The target is a DUF6924 domain-containing protein from Ceraceosorus.

Target sequence: MAPSPIFNLSAQDADKILSEIRSSGYIREVASDVPPEESGLWDVVHFVPDSFSPSAKLENQEAIIDHAVETLEKQEWDSTAIVVADERTAKDGSLLIYNVDSTQPKGKRLVGKLRAVPRSVIEVVCNLQVSNMDLKEYANCIKEGDVFDAGS

Starting nanobody, numbered sequentially along the chain: QVQLQESGGGLVQAGGSLRLSCAASGGGTFFLLMAWFRQAPGKAREFAAGISASGDKTDYEDSVKGRFTISRDNAKNTMYLQMNSLKPEDTAVYYCAAARFVTNSNPWVESNYKYWGKGTQVTVSS

Structure prediction before any mutation:
Amino acid sequence: MAPSPIFNLSAQDADKILSEIRSSGYIREVASDVPPEESGLWDVVHFVPDSFSPSAKLENQEAIIDHAVETLEKQEWDSTAIVVADERTAKDGSLLIYNVDSTQPKGKRLVGKLRAVPRSVIEVVCNLQVSNMDLKEYANCIKEGDVFDAGS
Amino acid sequence: QVQLQESGGGLVQAGGSLRLSCAASGGGTFFLLMAWFRQAPGKAREFAAGISASGDKTDYEDSVKGRFTISRDNAKNTMYLQMNSLKPEDTAVYYCAAARFVTNSNPWVESNYKYWGKGTQVTVSS
């Protein structure tokens, strides 16, 4: 699987965020016969290396989505799901997930968004990348503004 | 440990109705898909009805379409199967199943479901 990008727009430590994502019980459920690092799920989300960073202005939702679709996909990233650590992440640890349809023109690419606890991010991203299920399956199970938690 | 518990099975005359329930407990109880499978005596287990987390996607085996209705209450972590106009051919053990991950373009294939109940017997007499 090509990785989904994580953008860190917070003051939080990137290694800490990734460690919390990788604490997912979902990895062990799907691939209990191997170490989690060998599951194929460990790297399904990853921070974009600085060498791929835009020179400026990933300041808003559309800029982030358009960068992922127009630049990162050419560098073997998957833009179907985009993870963002933002100002709320510093307050409650939650991460924002954009569900993206890259076949649409600029301004029409966002299919939905969901805020999730880090340990549920891999489950959501995997199912977006490989499933014909969309993010509203998760979002319709919580109130607007709430944080999705699969409980594992 | 996640546990799925079926209830509502029993003996009913042809033309009658039953409502099956499946309650999930014991851990993370969000499931992207839930389904009922059934196994008649001497037969392979087969898909009967399925429902997605939002309830927007449902599907039914052809032989039960129009007679069975699947629904789900996520606040109670419970799935239901309303079975109307029951026939002797509906006699089977009915299993509740749940999935958190879908690897197949057909969401209703048995291999997607890692969590299973013990089953409840439905017997339809003529």
């Amino acid at each position: 699987m090509a990785p989904s990008p994580i953008f860190n727009l917070s003051a939080q430590d990137a290694d800490k965020i990734l460690s919390e994502i990788r604490s997912s019980g979902y990895i062990r459920e799907v691939a209990s016969d191997v170490p989690p690092e060998e599951s194929g799920l460990w790297d399904v989300v990853h921070f974009v290396p600085d060498s791929f960073s835009p020179s400026a202005k990933l300041e808003n939702q559309e800029a982030i989505i358009d960068h992922a679709v127009e630049t990162l996909e050419k560098q073997e990233w998957d833009s179907t799901a985009i993870v963002v650590a933002d100002e709320r992440t510093a307050k409650d640890g939650s991460l924002l997930i954009y569900n993206v349809d890259s076949t649409q023109p600029k301004g029409k690419r966002l299919v939905g968004k969901l805020r999730a606890v880090p340990r549920s991010v891999i489950e959501v991203v995997c199912n977006l990348q490989v499933s014909n299920m969309d993010l509203k399956e998760y979002a319709n199970c919580i109130k607007e503004g709430d944080v999705f938690d699969a409980g594992s | 440990q996640v546990q799925l518990q079926e209830s509502g099975g029993g003996l009913v005359q042809a033309g009658g109705s039953l409502r099956l329930s499946c309650a999930a407990s014991g851990g993370g109880t969000f499931f992207l898909l839930m389904a009922w499978f059934r196994q008649a005596p001497g037969k392979a287990r087969e898909f009967a009805a399925g429902i997605s987390a939002s309830g927007d996607k449902t599907d039914y085996e052809d032989s039960v379409k129009g007679r069975f209705t699947i629904s789900r209450d996520n606040a109670k972590n419970t799935m239901y199967l309303q079975m109307n106009s029951l026939k002797p051919e509906d006699t089977a053990v009915y299993y509740c199943a749940a999935a958190r991950f879908v690897t197949n373009s057909n969401p209703w294939v048995e291999s997607n479901y890692k969590y299973w109940g013990k089953g409840t017997q439905v017997t339809v007499s003529s």

All structures and binding effects described here are computed predictions, and none has been measured.

Trial 1. What does valine in place of the binder's Gly28 do for binding?

Result: Predicted binding is enhanced. The starting nanobody has no reliable modelled pose, while the variant settles with Val28, in CDR1, just grazing the target's Glu29, Ala150 and Gly151. Such light contact hardly explains the gain, though replacing a flexible glycine may steady the loop. This variant becomes the working design.

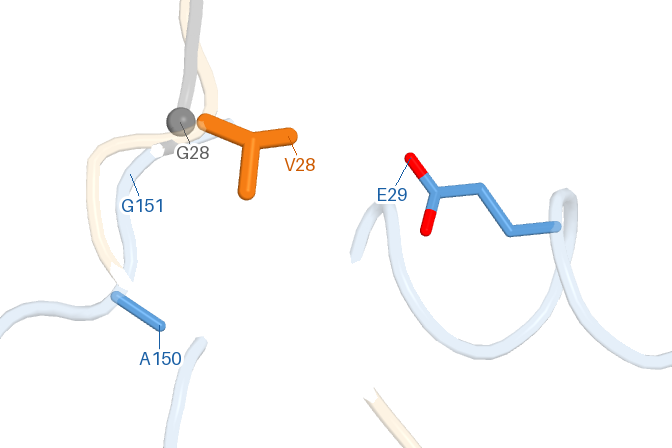
Valine in place of Gly28 near the target's Glu29, Ala150 and Gly151, with the old residue gray, the new one orange and target residues blue. These views use one predicted model apiece and draw its polar contacts as dashes; the text goes by what most predictions agree on, which may be fewer bonds.

Trial 2. Is binding tighter or looser with tyrosine in place of Phe30?

Result: Looser, by prediction, so Phe30 stays. This CDR1 ring rests against the target's Tyr138, Cys141, Phe148 and Ala150, and its backbone hydrogen-bonds to that of Ala150. The tyrosine variant cannot be placed with confidence. Its added hydroxyl may lack room or a partner in this largely nonpolar patch.

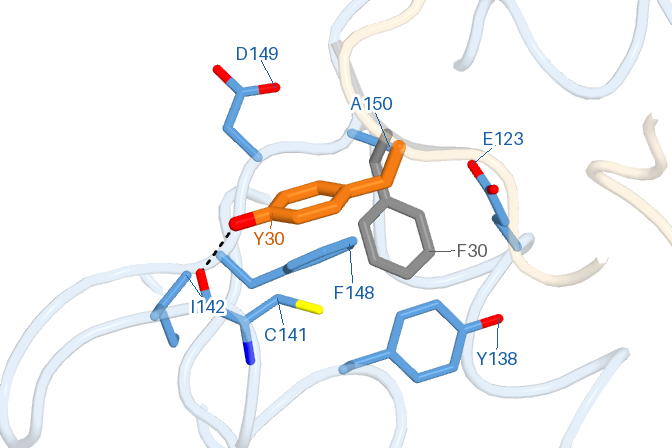
Tyrosine in place of Phe30, with the target's Tyr138, Cys141, Phe148 and Ala150.

Trial 3. Does glycine in place of Leu32 leave binding increased, decreased or unchanged?

Result: Greatly decreased in the prediction. Leu32, also in CDR1, nestles among the target's Asn127, Met133, Glu137 and Tyr138. Glycine removes the whole side chain, probably leaving a gap between the proteins, and no dependable pose remains. The working design keeps leucine.

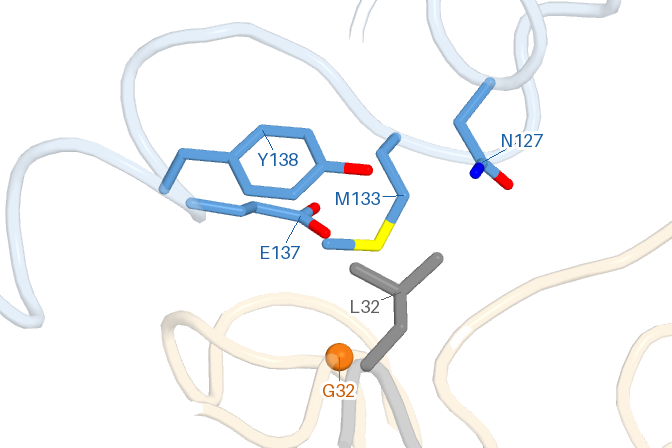
Glycine in place of Leu32, with the target's Asn127, Met133, Glu137 and Tyr138.

Trial 4. How does threonine in place of Val102 rate as a mutation?

Result: Most likely neutral for predicted binding. In CDR3, Val102 makes a backbone hydrogen bond to the target's Asn127 and leans on Asn132. Threonine, similar in shape but carrying a hydroxyl, hydrogen-bonds to Asn132 instead. The trade appears roughly even and is not carried forward.

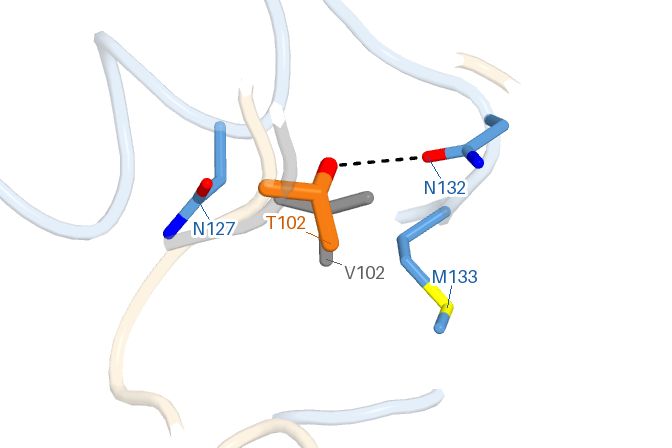
Threonine in place of Val102, beside the target's Asn127, Asn132 and Met133.

Trial 5. How does tryptophan in place of Leu32 look for binding?

Result: Poor; modelled binding deteriorates. Leucine's fit against the target's Asn127, Met133, Glu137 and Tyr138 gives way to an uncertain pose. Tryptophan offers plenty of hydrophobic surface, but its rigid double ring is probably the wrong size and shape for this spot. Leu32 stays.

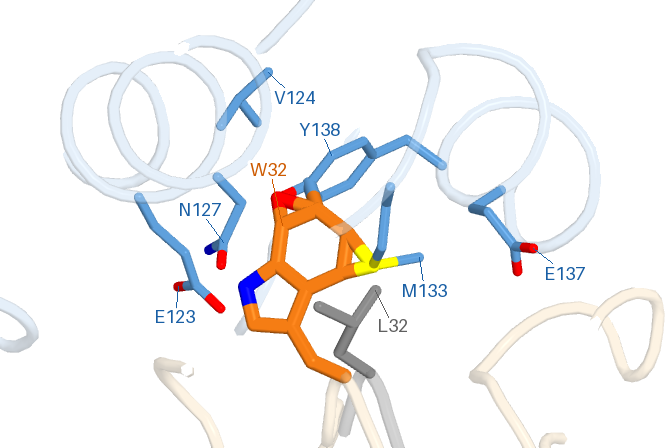
Tryptophan in place of Leu32, among target residues including Asn127, Met133, Glu137 and Tyr138.

Trial 6. Is binding worse or better with threonine in place of Leu32?

Result: Much worse, as computed, and the mutation is dropped. No convincing pose survives. Threonine is shorter and more polar than leucine, so it presumably cannot cover the target's Met133 and Tyr138 in the same way. Together with glycine and tryptophan, it suggests that this site is particular about fit.

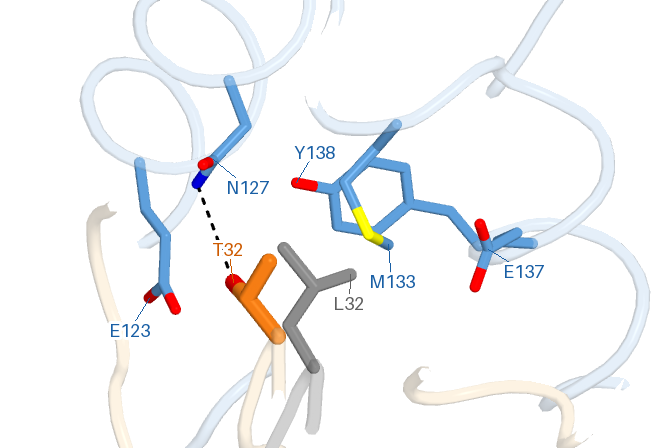
Threonine in place of Leu32, with the target's Glu123, Asn127, Met133, Glu137 and Tyr138.

Trial 7. What is the consequence for binding of glycine in place of Ser52?

Result: Predicted binding is reduced. Ser52, in CDR2, hydrogen-bonds to the target's Glu137, whose carboxylate is a natural partner for a hydroxyl. With glycine the pose becomes uncertain, which could reflect the missing bond, a floppier loop or both. Serine is retained.

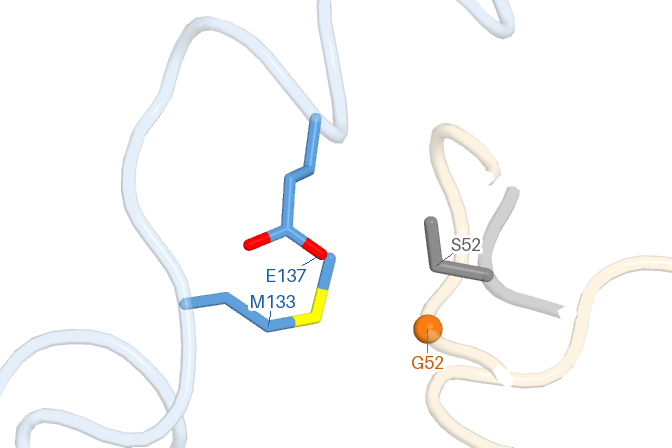
Glycine in place of Ser52, near the target's Met133 and Glu137.

Trial 8. Tighter or looser binding with arginine in place of Leu33?

Result: Tighter, the prediction says. Leu33, in CDR1, lies against the target's Met133, whereas arginine forms a salt bridge with Glu137. The binder's Lys57 gains a salt bridge to the same glutamate, while Ser52 and the backbones of Ala53 and Ser54 lose their hydrogen bonds to it. Charge pairing seems to outweigh those losses, and Arg33 joins the working design.

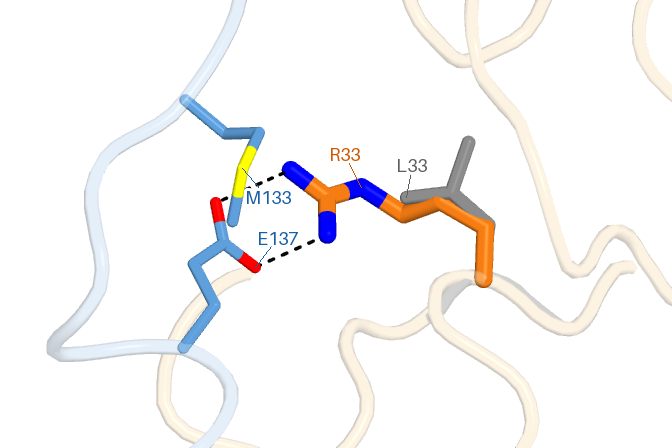
Arginine in place of Leu33, with the target's Met133 and Glu137.

Trial 9. Is binding increased, decreased or unchanged by leucine in place of Val28?

Result: Computed binding is sharply decreased. Val28 only brushes the target's Glu29, Ala150, Gly151 and Ser152, yet leucine leaves the nanobody without a trustworthy pose. These faint contacts do not explain so large a loss. Valine's branching close to the backbone may help shape the loop, and it stays.

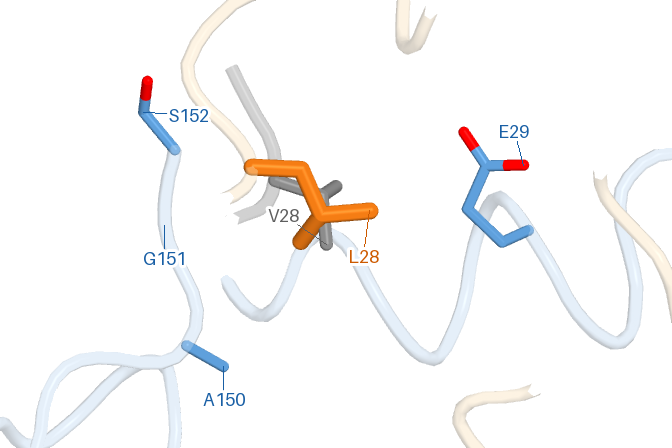
Leucine in place of Val28, near the target's Glu29, Ala150, Gly151 and Ser152.

Trial 10. How should threonine in place of Phe101 be rated?

Result: Neutral, most likely, with predicted binding about the same. The CDR3 phenylalanine sits against the target's Tyr26, Cys126, Asn127 and Val130. Threonine gives up that packing and hydrogen-bonds to Tyr26, which may compensate. A ring therefore looks optional here, though the working design keeps Phe101.

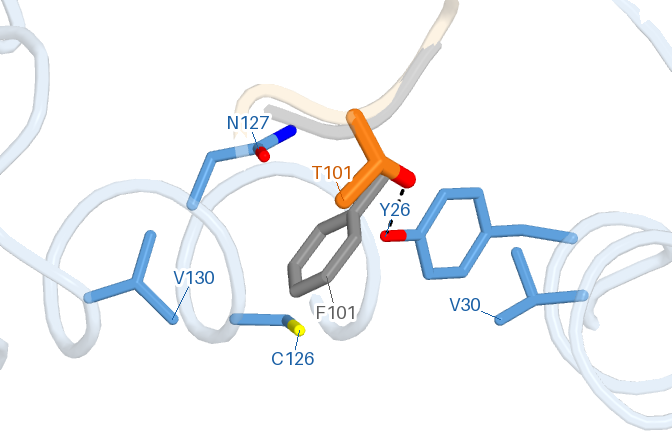
Threonine in place of Phe101, with the target's Tyr26, Val30, Cys126, Asn127 and Val130.

Trial 11. How does threonine in place of Val102 look now that the binder carries Arg33?

Result: Unfavorable; binding is predicted to weaken, so Val102 stays. Both residues make a backbone hydrogen bond to the target's Asn127, but threonine's bond to Asn132 from trial 4 is absent. A hydroxyl without that partner could explain why a previously neutral mutation now carries a cost.

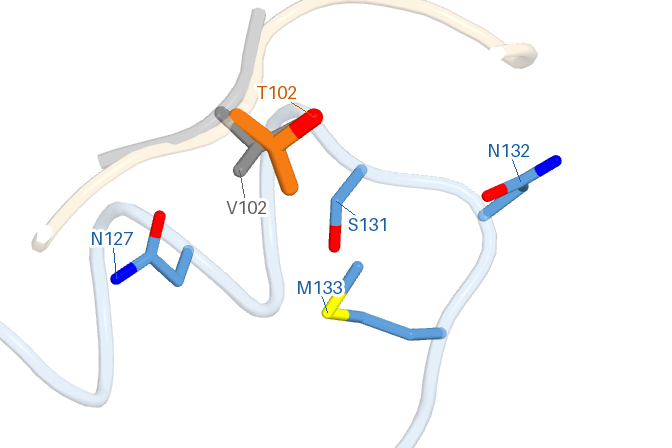
Threonine in place of Val102, with the target's Asn127, Ser131, Asn132 and Met133.

Trial 12. Is binding better or worse with histidine in place of Phe30?

Result: Far worse in the model. Phenylalanine packs against the target's Tyr138, Cys141, Phe148 and Ala150 and pairs backbones with Ala150, while the histidine variant finds no reliable pose. In this design, the smaller, more polar ring may hold that patch too weakly to anchor the nanobody. Phe30 is kept.

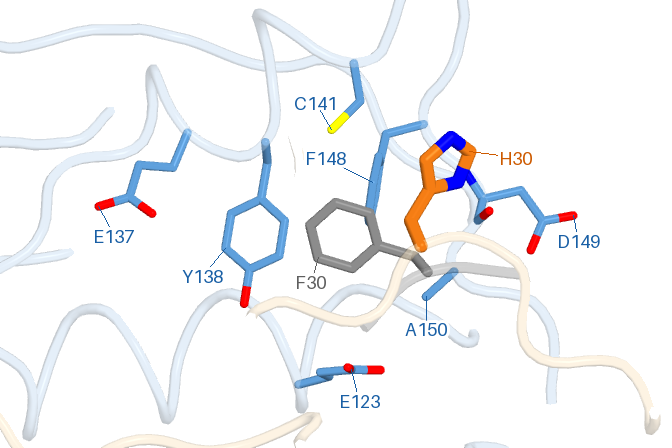
Histidine in place of Phe30, among target residues including Tyr138, Cys141, Phe148 and Ala150.

Trial 13. Does valine in place of Leu32 increase binding, decrease it or leave it unchanged?

Result: It decreases predicted binding. Valine still touches the target's Asn127 and Met133 but no longer reaches Glu137 or Tyr138. Elsewhere, the binder's Arg33 loses its salt bridge to Glu137, and Phe101 and Val102 lose their contacts with Asn127. New packing by the binder's Phe30 on Met133 and Ser54 on Glu137 apparently falls short of compensating. Leucine's length seems to matter, and it remains.

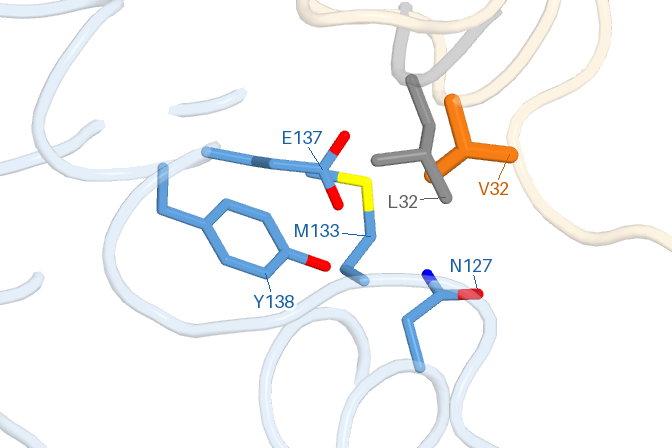
Valine in place of Leu32, with the target's Asn127, Met133, Glu137 and Tyr138.

Trial 14. How do tyrosine in place of Ser54 and valine in place of Asn104 rate together?

Result: Very harmful to expected binding, and neither is kept. Before the change, Ser54 in CDR2 touches the target's Asn140, and Asn104 in CDR3 makes a backbone hydrogen bond to the target's Asn132. Afterward, the pose is unresolved. Tyrosine might crowd the interface or valine might reshape CDR3, but this trial cannot separate their effects.

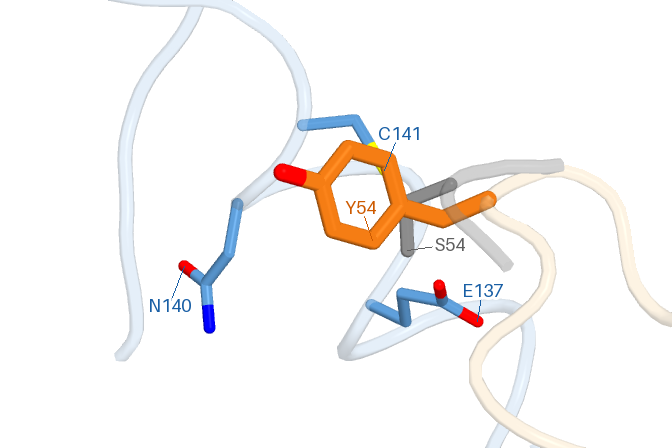
Tyrosine in place of Ser54, near the target's Glu137, Asn140 and Cys141.

Trial 15. What happens to binding with asparagine in place of Arg33?

Result: Modelled binding is greatly reduced. Arginine's salt bridge with the target's Glu137 is lost, and no clear pose emerges. Short, neutral and polar, asparagine lacks arginine's charge and probably cannot offer the nonpolar contact that leucine made with the target's Met133. The mutation is discarded.

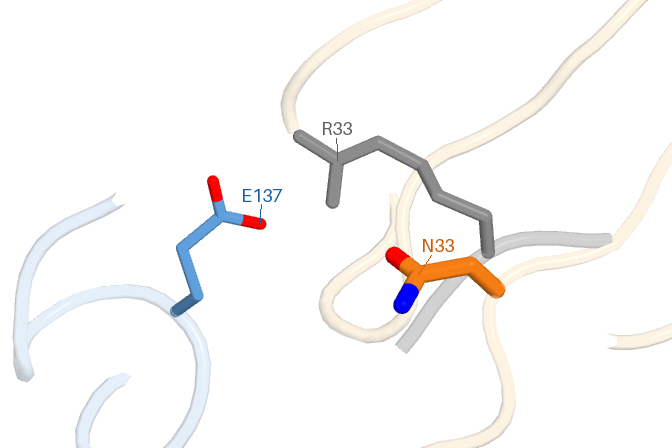
Asparagine in place of Arg33, laid onto the earlier design's pose beside the target's Glu137.

Trial 16. Is binding tighter or looser with isoleucine in place of Arg33 and serine in place of Thr103?

Result: Much tighter, by prediction. Ile33 gives up the salt bridge to the target's Glu137 and packs against Met133. In CDR3, where Thr103 had no lasting target contact, Ser103 makes a backbone hydrogen bond to the target's Asn132.

The binder's Lys57 also loses its salt bridge to Glu137, while Ser52 and the Ala53 backbone regain their hydrogen bonds to that glutamate, and Ala53 packs against it. The gain may come from combining nonpolar contact with better-seated loops, but neither mutation can be credited alone. Both enter the working design.

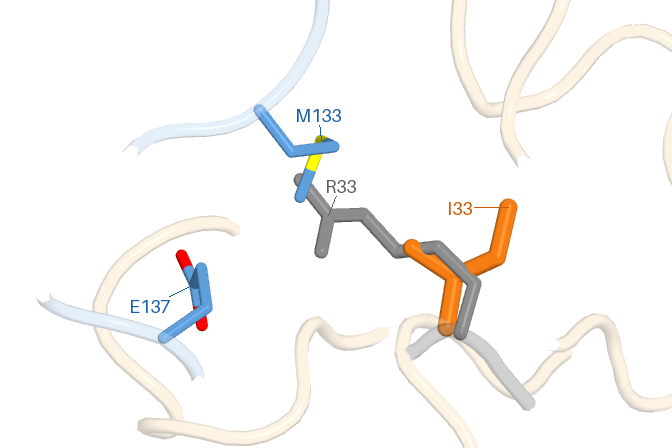
Isoleucine in place of Arg33, with the target's Met133 and Glu137.

Trial 17. With aspartate in place of Ser52 and proline in place of Ala53, is binding increased, decreased or unchanged?

Result: Steeply decreased, as computed. Both original residues hydrogen-bond to the target's Glu137, and the variant cannot be placed reliably. Aspartate would bring a negative charge close to that glutamate, and proline has no backbone NH to donate. Either or both could be responsible, and neither is carried forward.

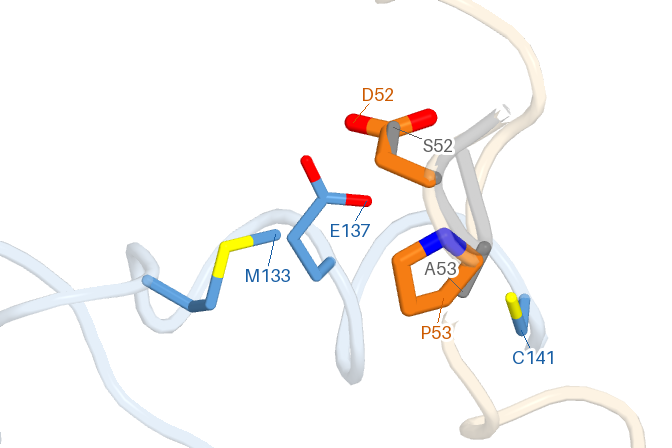
Aspartate in place of Ser52 and proline in place of Ala53, laid onto the earlier design's pose near the target's Met133, Glu137 and Cys141.

Trial 18. How does histidine in place of Phe30 rate in a binder carrying Ile33 and Ser103?

Result: Most likely neutral, with little change in predicted binding. Histidine preserves the packing against the target's Tyr138, Cys141, Phe148 and Ala150, and swaps phenylalanine's packing on Glu137 for a hydrogen bond to that residue's backbone. The same mutation is very costly in trial 12, so firmer contacts elsewhere may now let the interface tolerate it. Phe30 stays.

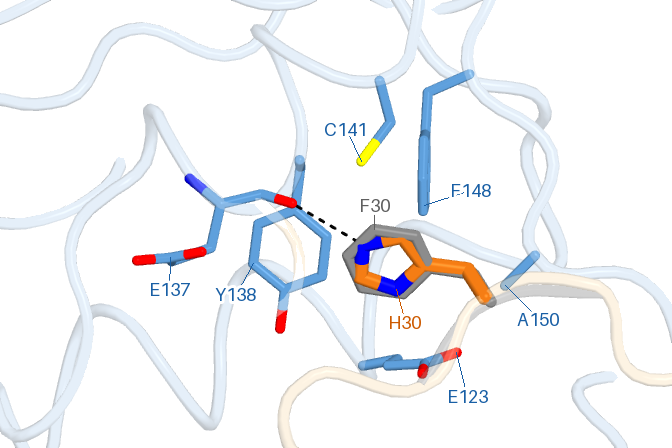
Histidine in place of Phe30, with the target's Glu137, Tyr138, Cys141, Phe148 and Ala150.

The best design overall comes from trial 16 and is predicted to bind far better than the start, with moderate confidence in its modelled interface. It has valine in place of Gly28, isoleucine in place of Leu33 and serine in place of Thr103.

Final sequence: QVQLQESGGGLVQAGGSLRLSCAASGGVTFFLIMAWFRQAPGKAREFAAGISASGDKTDYEDSVKGRFTISRDNAKNTMYLQMNSLKPEDTAVYYCAAARFVSNSNPWVESNYKYWGKGTQVTVSS

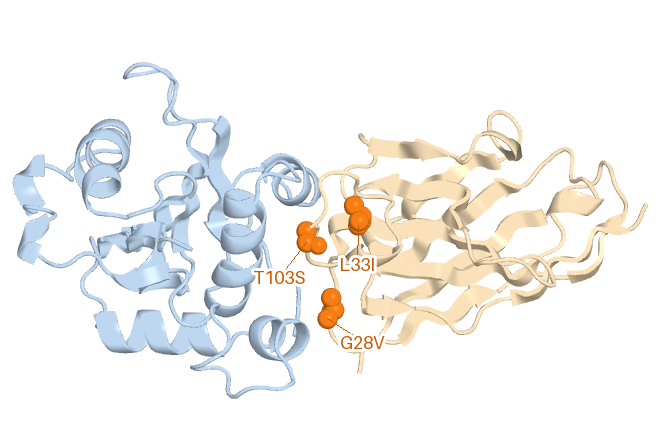
The whole final complex, with the target pale blue, the binder pale orange and side chains that differ from the start shown as orange spheres.

So what does this target want from a binder? The predictions favor a closely fitted, mostly hydrophobic CDR1. Position 30 suits phenylalanine against the target's Tyr138, Cys141 and Phe148, with histidine tolerated only in the best design. Position 32 calls for leucine, and position 28 does best with valine despite making little contact. Position 33 can use arginine to pair with the target's Glu137, but isoleucine against Met133, introduced alongside the binder's Ser103, is the most favored combination.

Around that core, the predictions favor a CDR2 with small residues at positions 52 to 54 that hydrogen-bond to the target's Glu137. In CDR3, the backbones of Val102 and Ser103 bond to the target's Asn132, with Val102 also reaching Asn127, and position 101 accepts either phenylalanine or threonine. The binder's Arg100 forms salt bridges with the target's Glu29 and Glu123, and its Gly27, Thr29 and Tyr115 add hydrogen bonds, though no trial tests these positions.

The predictions argue against shrinking or enlarging Leu32, and against leucine at 28, tyrosine at 30, asparagine at 33 and glycine at 52. Threonine at 102 is neutral at best. They also disfavor aspartate at 52 combined with proline at 53, and tyrosine at 54 combined with valine at 104.